The target is a bacterial signal peptidase I.

Target sequence: MSGKIRVVWQRFSRSWLFSMALMGLAVFSFRSAVADWNDVPTGSMQPTILIGDRITVNKLAYDLHVPFTKFSLLSWDDPERGDIVTCWSPADGARLVKRVVGLPGDTIAMQGGRLIINGRPIAYRMIDPPAAAAAMGEEAAGKIFLEEDLPGCSHVVAWQEGGGSARDFGPVTVPADSYLMLGDNRDFSADSRYFGFVPRRDVCGKAFGVAFSLDRGNHWAPRWSRLAEGLI

Starting minibinder sequence: MSSEEQLEELLKKLREVLKRPKNKKTQKEIKKIFERLLMLGLDEETEKKAEKKLKEGNYEEIEEIVKKGIEEAKKQ

Structure prediction before any mutation:
Amino acid sequence: MSGKIRVVWQRFSRSWLFSMALMGLAVFSFRSAVADWNDVPTGSMQPTILIGDRITVNKLAYDLHVPFTKFSLLSWDDPERGDIVTCWSPADGARLVKRVVGLPGDTIAMQGGRLIINGRPIAYRMIDPPAAAAAMGEEAAGKIFLEEDLPGCSHVVAWQEGGGSARDFGPVTVPADSYLMLGDNRDFSADSRYFGFVPRRDVCGKAFGVAFSLDRGNHWAPRWSRLAEGLI
Amino acid sequence: MSSEEQLEELLKKLREVLKRPKNKKTQKEIKKIFERLLMLGLDEETEKKAEKKLKEGNYEEIEEIVKKGIEEAKKQ
């Protein structure tokens, strides 16, 4: 009787383990090629994306990749100005989250922190600190927040009052099949001002929302106000 | 508030700060106002002229230089 119970239990265990392995393969393949949840360890996109946010990424926004590779099988769309993308850093190969500011063929300059795109200065308006700034804690100290009116996308940027040597660059022309990326936290972002253009092939997916958020500075407490927050 | 209204508000604040005693705290505050004006569209040449006058201690010309620059910025 105990021998028959052991055999039945071993069969169930093997079946369960096989099913879990198959489900794991399906889940990780889906996360590799279709949609993903990425934690954000840096503040380069604050106040839009906070440290501790888990962002949702649509990896089918632009192409279909072979799971677990950078190889693109099909391409059907390209990044648009204002998209928040995940990409591979040309400097060190790290995964980054940045905003697309320059498209192929654009002429981009920055003067005194103000963008000039194709010879047209971008409009800015100072705003009160957004709700997300309260969650930044001490990192919000001394920052000013502006609405940046990119063609087709108005969004918030943060500047450090009295900060930043990377407030002037260009004009530069964005090469074919390449993009100029900036972080929304302008004085606290290692982006295209430092490492140059990001090739199209290194763009992984489009970030579109916050799945959930944990406050590392407050004992990993959930930030409930950011649950299912959309990204602009 | 519109960016034009924000530029005018900053000009009013600059006017007030320029009346203060000429010391390091006043110079710091004026430089913060210049930084915000640049972000809102004041051109770099105008800001450089104003900063030069600040360094020279010639506060009387600063307001007019900035006022002119704000009027040019509103045309953009």
């Amino acid at each position: 009787m105990s021998g028959k119970i052991r055999v039945v239990w071993q069969r169930f265990s093997r079946s369960w383990l096989f099913s879990m392995a198959l489900m794991g393969l399906a889940v990780f393949s889906f996360r590799s090629a279709v949609a993903d949840w990425n934690d954000v360890p840096t503040g380069s996109m604050q106040p839009t994306i906070l440290i501790g946010d888990r962002i949702t990424v649509n990896k089918l926004a632009y192409d279909l990749h072979v799971p677990f590779t950078k190889f693109s099988l099909l391409s059907w769309d390209d990044p648009e100005r204002g998209d928040i993308v995940t990409c591979w850093s040309p400097a060190d190969g790290a995964r980054l989250v940045k905003r697309v500011v320059g498209l192929p063929g654009d002429t981009i300059a920055m003067q005194g922190g103000r963008l000039i795109i194709n010879g047209r200065p971008i409009a800015y308006r100072m705003i009160d600190p957004p709700a997300a700034a309260a969650a930044m804690g001490e990192e919000a100290a001394g920052k000013i927040f502006l609405e940046e009116d990119l063609p087709g996308c108005s969004h918030v940027v943060a500047w450090q009052e009295g900060g930043g040597s990377a407030r002037d660059f260009g004009p530069v022309t964005v090469p074919a099949d390449s993009y100029l990326m900036l972080g929304d936290n302008r004085d606290f972002s290692a982006d295209s001002r430092y490492f140059g253009f990001v090739p199209r092939r290194d763009v992984c997916g489009k970030a579109f929302g916050v799945a959930f958020s944990l406050d590392r500075g407050n004992h990993w407490a959930p930030r409930w106000s950011r649950l299912a927050e959309g990204l602009i | 508030m519109s960016s034009e209204e924000q530029l005018e508000e900053l000009l009013k604040k600059l006017r007030e700060v320029l009346k203060r005693p000429k010391n390091k705290k006043t110079q710091k505050e004026i430089k913060k106002i210049f930084e915000r004006l640049l972000m809102l569209g004041l051109d770099e040449e105008t800001e450089k002229k104003a900063e030069k006058k600040l360094k020279e201690g010639n506060y009387e010309e600063i307001e007019e230089i900035v006022k002119k620059g704000i009027e040019e910025a509103k045309k953009q």

All structures here are computed, as is every verdict on whether an edit strengthens, weakens or preserves binding; nothing is measured.

## Mutant 1: S2W

S2W leaves predicted affinity about where it was. In the starting design, our first template, Ser2 sits in the binder's N-terminal loop and only grazes the target's Arg125. The tryptophan spreads across target residues Ala123, Tyr124, Arg125, Glu147 and Asp149, and the binder's Leu40 picks up a contact with Tyr124. The contacts do not explain why this brings no gain, though pinning down a flexible terminus may cost as much as the packing earns. The template is unchanged.

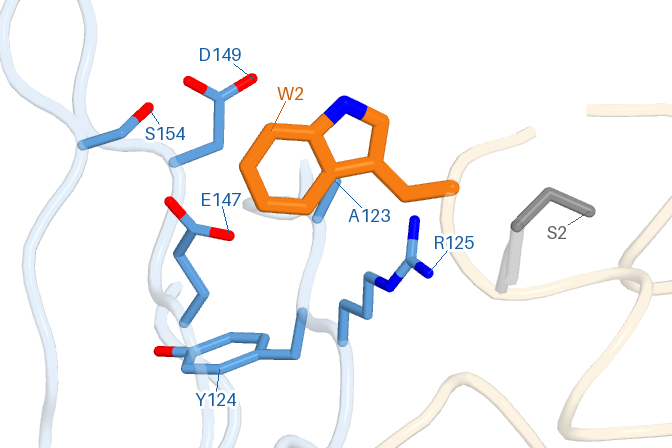
S2W near target Tyr124, Arg125, Glu147 and Asp149, with the old binder laid onto the new pose, the old side chain gray, the new one orange and target residues blue. The close-ups each come from a single predicted structure, whose polar contacts are dashed; a bond that most other predictions lack is treated as absent in the text.

## Mutant 2: L38W

With L38W, computed binding goes up. Leu38, on the binder's second helix, hardly reaches the target's Gly112 and Arg114. The larger indole lies against Gln111, Gly112 and Arg114 and donates a hydrogen bond to the Gln111 backbone, something a leucine side chain cannot do. Arg114 now also hydrogen-bonds to the binder's backbone at Trp38 and Leu42.

Next door, the binder's Met39 gains contacts with target Arg114 and Tyr124. There are losses too: binder Gln6 leaves target Arg125, and binder Glu44 lets go of Gln111 and the Gly112 backbone. The new network apparently outweighs them, and this mutant becomes the template.

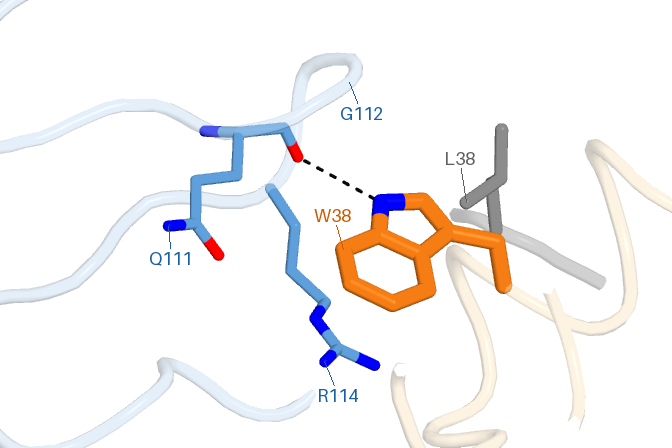
L38W beside target Gln111, Gly112 and Arg114.

## Mutant 3: M39L

M39L is predicted to be tolerated, with no clear change either way. Met39 projects from helix 2 into a largely hydrophobic patch formed by the target's Gly113, Arg114, Tyr124, Leu146 and Trp159. Leucine keeps Gly113, Leu146 and Trp159 but gives up Arg114 and Tyr124, while the backbone of binder Gly41 gains a hydrogen bond to Arg114. A nonpolar side chain of similar volume seems to do much the same job. The template keeps Met39.

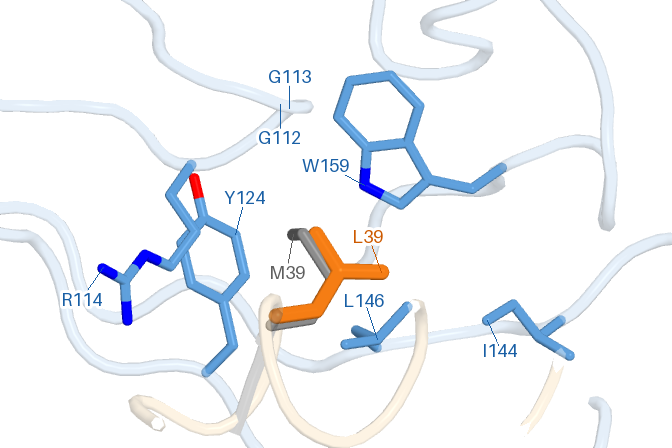
M39L among target Gly113, Arg114, Tyr124, Leu146 and Trp159.

## Mutant 4: L40R

The calculation strongly disfavors L40R. Leu40, at the end of the binder's helix 2, rests against the target's Arg125 and Met126. The mutant cannot be placed on the target with confidence, so there are no new contacts to read. Plausibly, arginine spoils a nonpolar fit while bringing a positive charge close to Arg125. Leu40 stays.

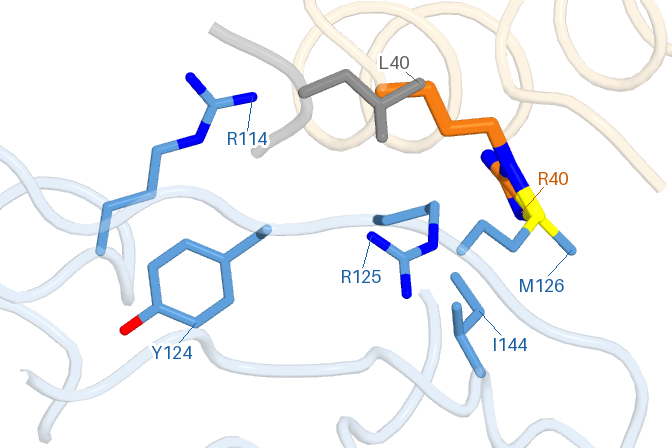
L40R with target Tyr124, Arg125, Met126 and Ile144.

## Mutant 5: W38S

Predicted affinity decreases with W38S. Where the binder's Trp38 covers target Gln111, Gly112 and Arg114, serine makes no lasting contact, and the hydrogen bond from Arg114 to the binder's Leu42 backbone disappears as well. Serine has the same backbone atoms to offer, which suggests that the indole helps hold Arg114 where it can meet them. Trp38 is retained.

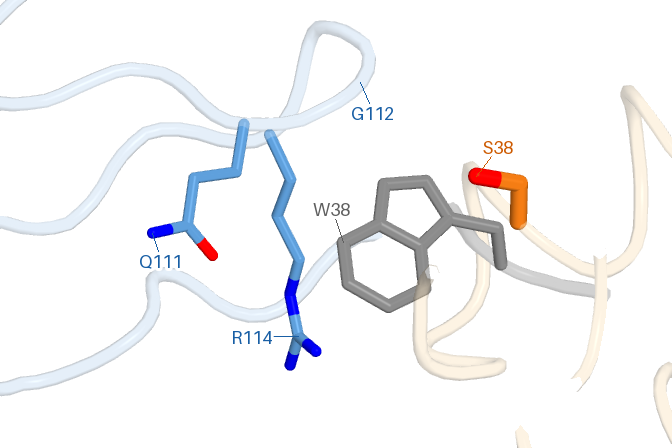
W38S opposite target Gln111, Gly112 and Arg114.

## Mutant 6: Q6F/E35Y

Q6F/E35Y is predicted to be very damaging. In the template, Gln6 on helix 1 lies against the target's Met126 and hydrogen-bonds to its backbone, while Glu35 on helix 2 bonds to the backbone of target Gly162. Both polar side chains give way to aromatic rings, and no reliable binding mode emerges. Losing those hydrogen bonds could matter, but the effect cannot be assigned to either edit. Neither is carried forward.

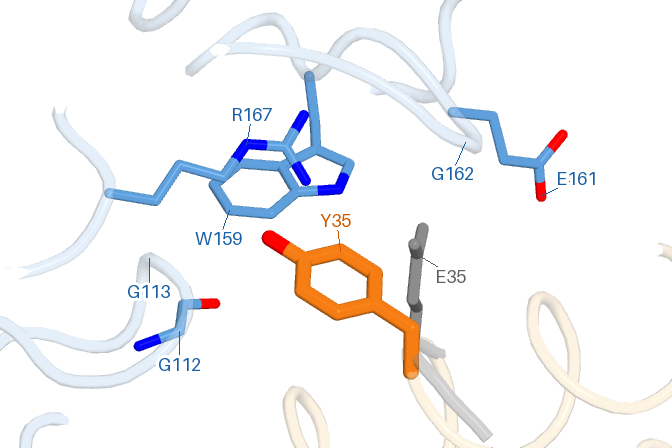
E35Y, with the mutant laid onto the template's pose, near target Trp159, Glu161, Gly162 and Arg167.

## Mutant 7: Q6R/W38R

Computed binding goes down sharply for Q6R/W38R. The edits replace the binder side chains that bond to the target backbone at Met126 and Gln111, and the resulting complex is too uncertain to interpret. Each arginine would land near one of the target's own, Arg125 or Arg114, so charge repulsion is a reasonable guess, although the two edits cannot be separated. The template stands.

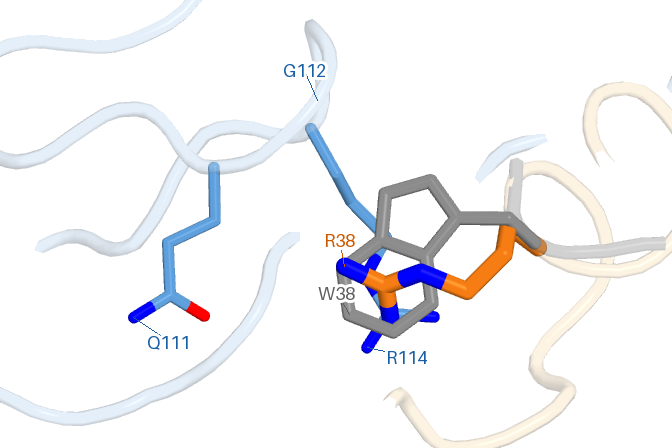
W38R, superposed on the template's pose, beside target Gln111, Gly112 and Arg114.

## Mutant 8: E35N/W38A

E35N/W38A brings a large decrease in predicted affinity. Asparagine shortens the binder side chain that reaches the target's Gly162 backbone, and alanine removes the ring that covers Gln111, Gly112 and Arg114. The mutant finds no convincing position on the target. Given W38S, the missing indole probably contributes, but the share due to Asn35 is unknown. Both edits are dropped.

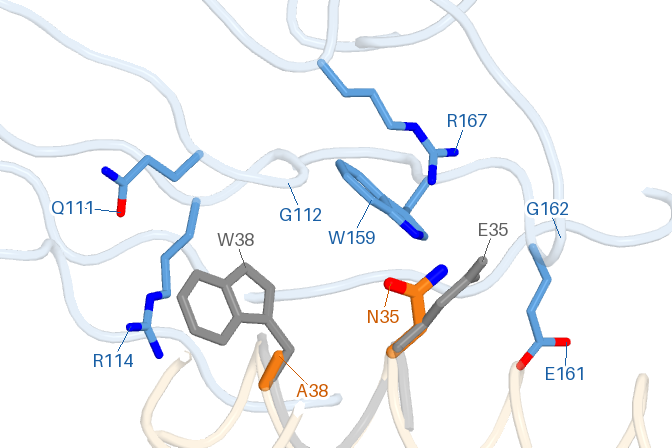
E35N/W38A, superposed on the template's pose, with target Gln111, Arg114, Gly162 and Arg167.

## Mutant 9: W38Q

W38Q is disfavored by the calculation. Glutamine can donate a hydrogen bond as tryptophan does, yet here it only brushes the target's Gln111, Gly112 and Arg114. The binder's Met39 also loses Arg114 and Tyr124, and its Leu42 backbone loses the bond to Arg114, undoing much of what came with L38W. Taken with leucine and serine, this suggests that the site rewards a broad, flat ring more than a donor or a greasy side chain alone. The template keeps Trp38.

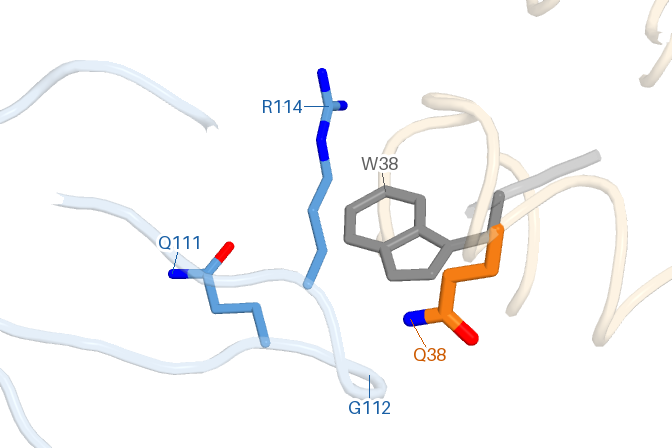
W38Q next to target Gln111, Gly112 and Arg114.

## Mutant 10: S3Q/G41N

For S3Q/G41N, computed binding goes down. Ser3, at the start of the binder's helix 1, is in marginal contact with target Tyr124 and Arg125, and glutamine just skims Tyr124. Gly41, in the loop after helix 2, scarcely meets target Arg114, whereas asparagine hydrogen-bonds to it. These contacts do not account for the decline. The loop may prefer glycine's backbone freedom, but neither edit is tested alone, and neither is kept.

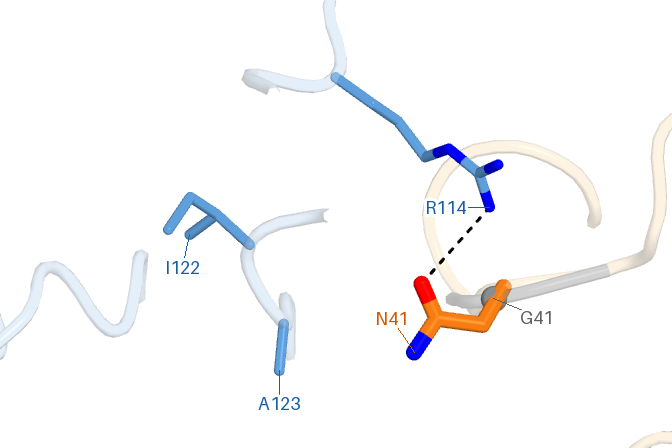
G41N near target Arg114, Ile122 and Ala123.

## Mutant 11: L40T

Predicted affinity decreases steeply with L40T. The binder's Leu40 spans target Arg125 and Met126; threonine holds only Met126, although binder Gln6 regains its contact with Arg125. That is a modest change in contacts for so large an effect. Threonine is shorter, more polar and less comfortable in a helix, and together with L40R the result suggests a need for a well-fitted nonpolar side chain. Leu40 remains in the template.

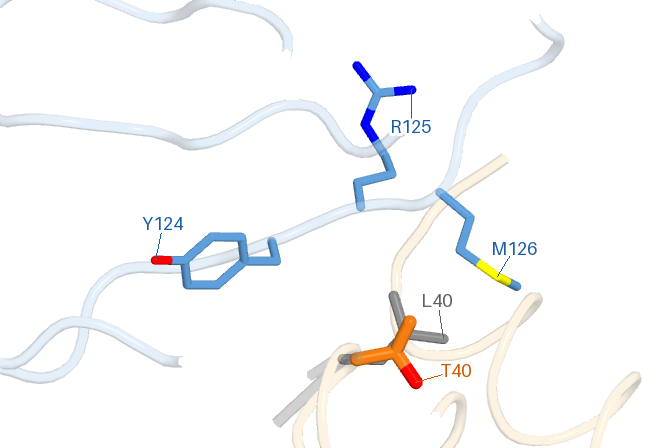
L40T against target Tyr124, Arg125 and Met126.

## Mutant 12: M39T

M39T is strongly disfavored by the calculation. The binder's Met39 reaches target Gly113, Arg114, Tyr124, Leu146 and Trp159, but with threonine there is no trustworthy complex to inspect. Since leucine is tolerated, the sulfur is unlikely to be essential. More probably, threonine is too short to fill the patch and puts a hydroxyl among nonpolar groups. The edit is discarded.

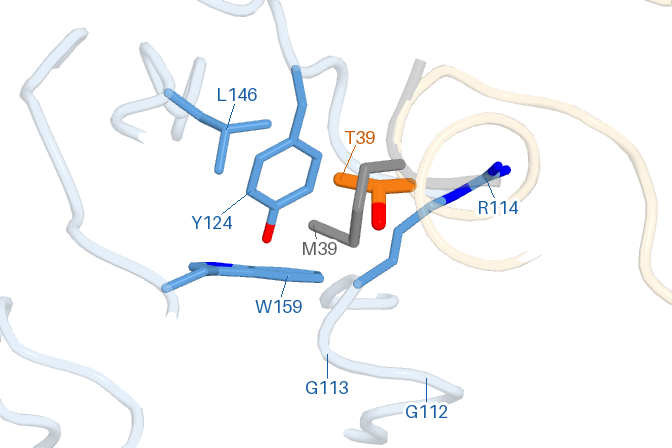
M39T with target Gly113, Arg114, Tyr124, Leu146 and Trp159.

## Mutant 13: M1S/R36K

M1S/R36K is predicted to be advantageous. The binder's first residue only grazes target Arg125, whether it is methionine or serine. On helix 2, Lys36 preserves the arginine's packing against target Met126 and Ile144 and its salt bridge to Glu161, and now also lies against Glu161. Lysine's slimmer tip may fit better here, with its methylenes along the hydrophobic residues and its charge at the carboxylate. The visible change is at position 36, but no mutant separates the two edits. Both enter the template.

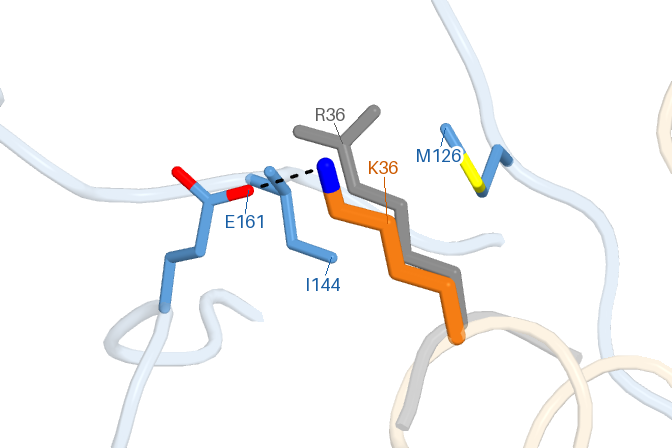
R36K beside target Met126, Ile144 and Glu161.

## Mutant 14: Q6F/W38H

With Q6F/W38H, computed binding goes down a long way. The template's Gln6 bonds to the target's Met126 backbone and its Trp38 to the Gln111 backbone; the mutant has no dependable placement. A phenylalanine side chain cannot make glutamine's hydrogen bond, and histidine offers much less surface than tryptophan. Q6F also appears in mutant 6, which makes it a suspect, but each time it comes with another edit. The template is unchanged.

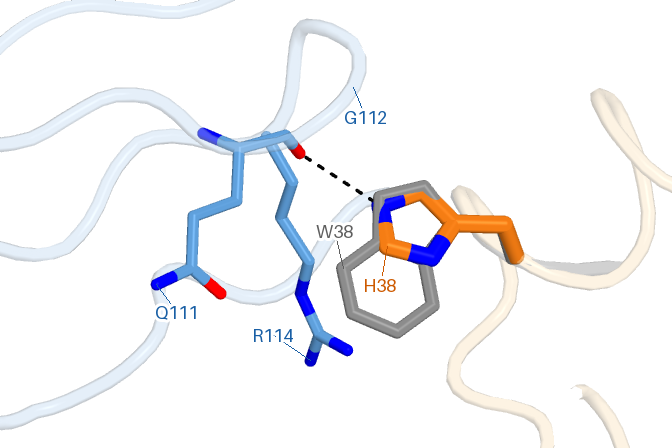
W38H facing target Gln111, Gly112 and Arg114.

## Mutant 15: E35F

Predicted affinity increases with E35F. In the current template, Glu35 hydrogen-bonds to the target's Gly162 backbone and forms a salt bridge with Arg167. Phenylalanine gives up both and settles against Ile144, Trp159 and Arg167. The binder's Trp38 gains a hydrogen bond to the target's Gly112 backbone, while binder Lys36 loses its packing against Glu161 but keeps the salt bridge.

Covering nonpolar surface is probably worth more here than polar bonds that compete with water. The result also cautions against blaming the similar ring of E35Y for mutant 6, where Q6F, the tyrosine hydroxyl or the earlier template could make the difference. Phe35 joins the template.

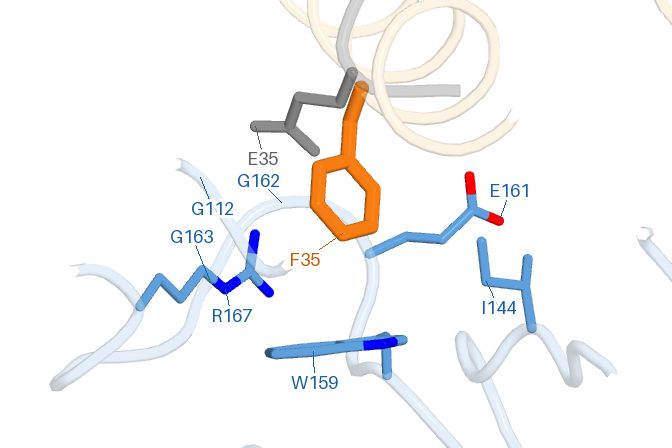
E35F among target Ile144, Trp159, Gly162 and Arg167.

## Mutant 16: F35Q

F35Q is predicted to be damaging. Glutamine restores the hydrogen bond to the target's Gly162 backbone, and the binder's Lys36 again leans on Glu161, but the ring's contacts with Ile144, Trp159 and Arg167 are gone. Because neutral glutamine also falls short of phenylalanine, the benefit of E35F seems to come from the ring's packing more than from simply removing a negative charge. Phe35 stays.

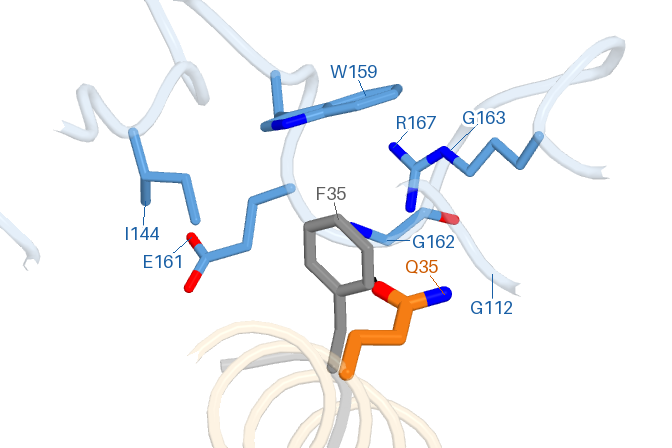
F35Q with target Ile144, Trp159, Gly162 and Arg167.

## The final design

The best design is mutant 15, which carries M1S/E35F/R36K/L38W and is strongly favored over the starting design by the calculation. Its interface is predicted with confidence.

Final sequence: SSSEEQLEELLKKLREVLKRPKNKKTQKEIKKIFFKLWMLGLDEETEKKAEKKLKEGNYEEIEEIVKKGIEEAKKQ

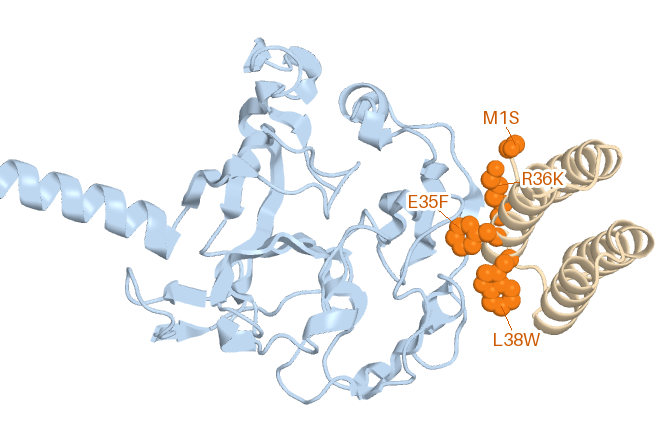
The whole final complex, with the target pale blue, the binder pale orange and the side chains that differ from the start as orange spheres.

## What this target wants from a binder

The predictions favor an interface carried by the binder's second helix, with large aromatic and aliphatic side chains facing the target. At position 35 they prefer phenylalanine, lying against target Ile144, Trp159 and Arg167, to glutamate or glutamine. At 38 they prefer tryptophan, which covers target Gln111, Gly112 and Arg114 while bonding to the target backbone. Position 39 takes methionine or leucine near target Leu146, and position 40 does best with leucine against Arg125 and Met126. Position 36 suits a long, positively charged side chain that crosses target Met126 and Ile144 to reach Glu161; lysine is favored there, though it is tested only alongside M1S.

Around this core, the binder's Ser3 and Gln6 hydrogen-bond to the target backbone at Tyr124 and Met126, its Lys32 rests on Glu161, and its Leu42 backbone bonds to Arg114. Keeping Gln6 is prudent, since every mutant that replaces it fares far worse in the calculation, although always with a second edit present.

The predictions argue against threonine at 39 or 40, arginine at 40, and smaller side chains at 38. They also give no reason to chase contacts for their own sake: extra packing at the binder's N terminus brings no computed gain, whereas trading a salt bridge and a hydrogen bond for a well-placed ring on helix 2 does.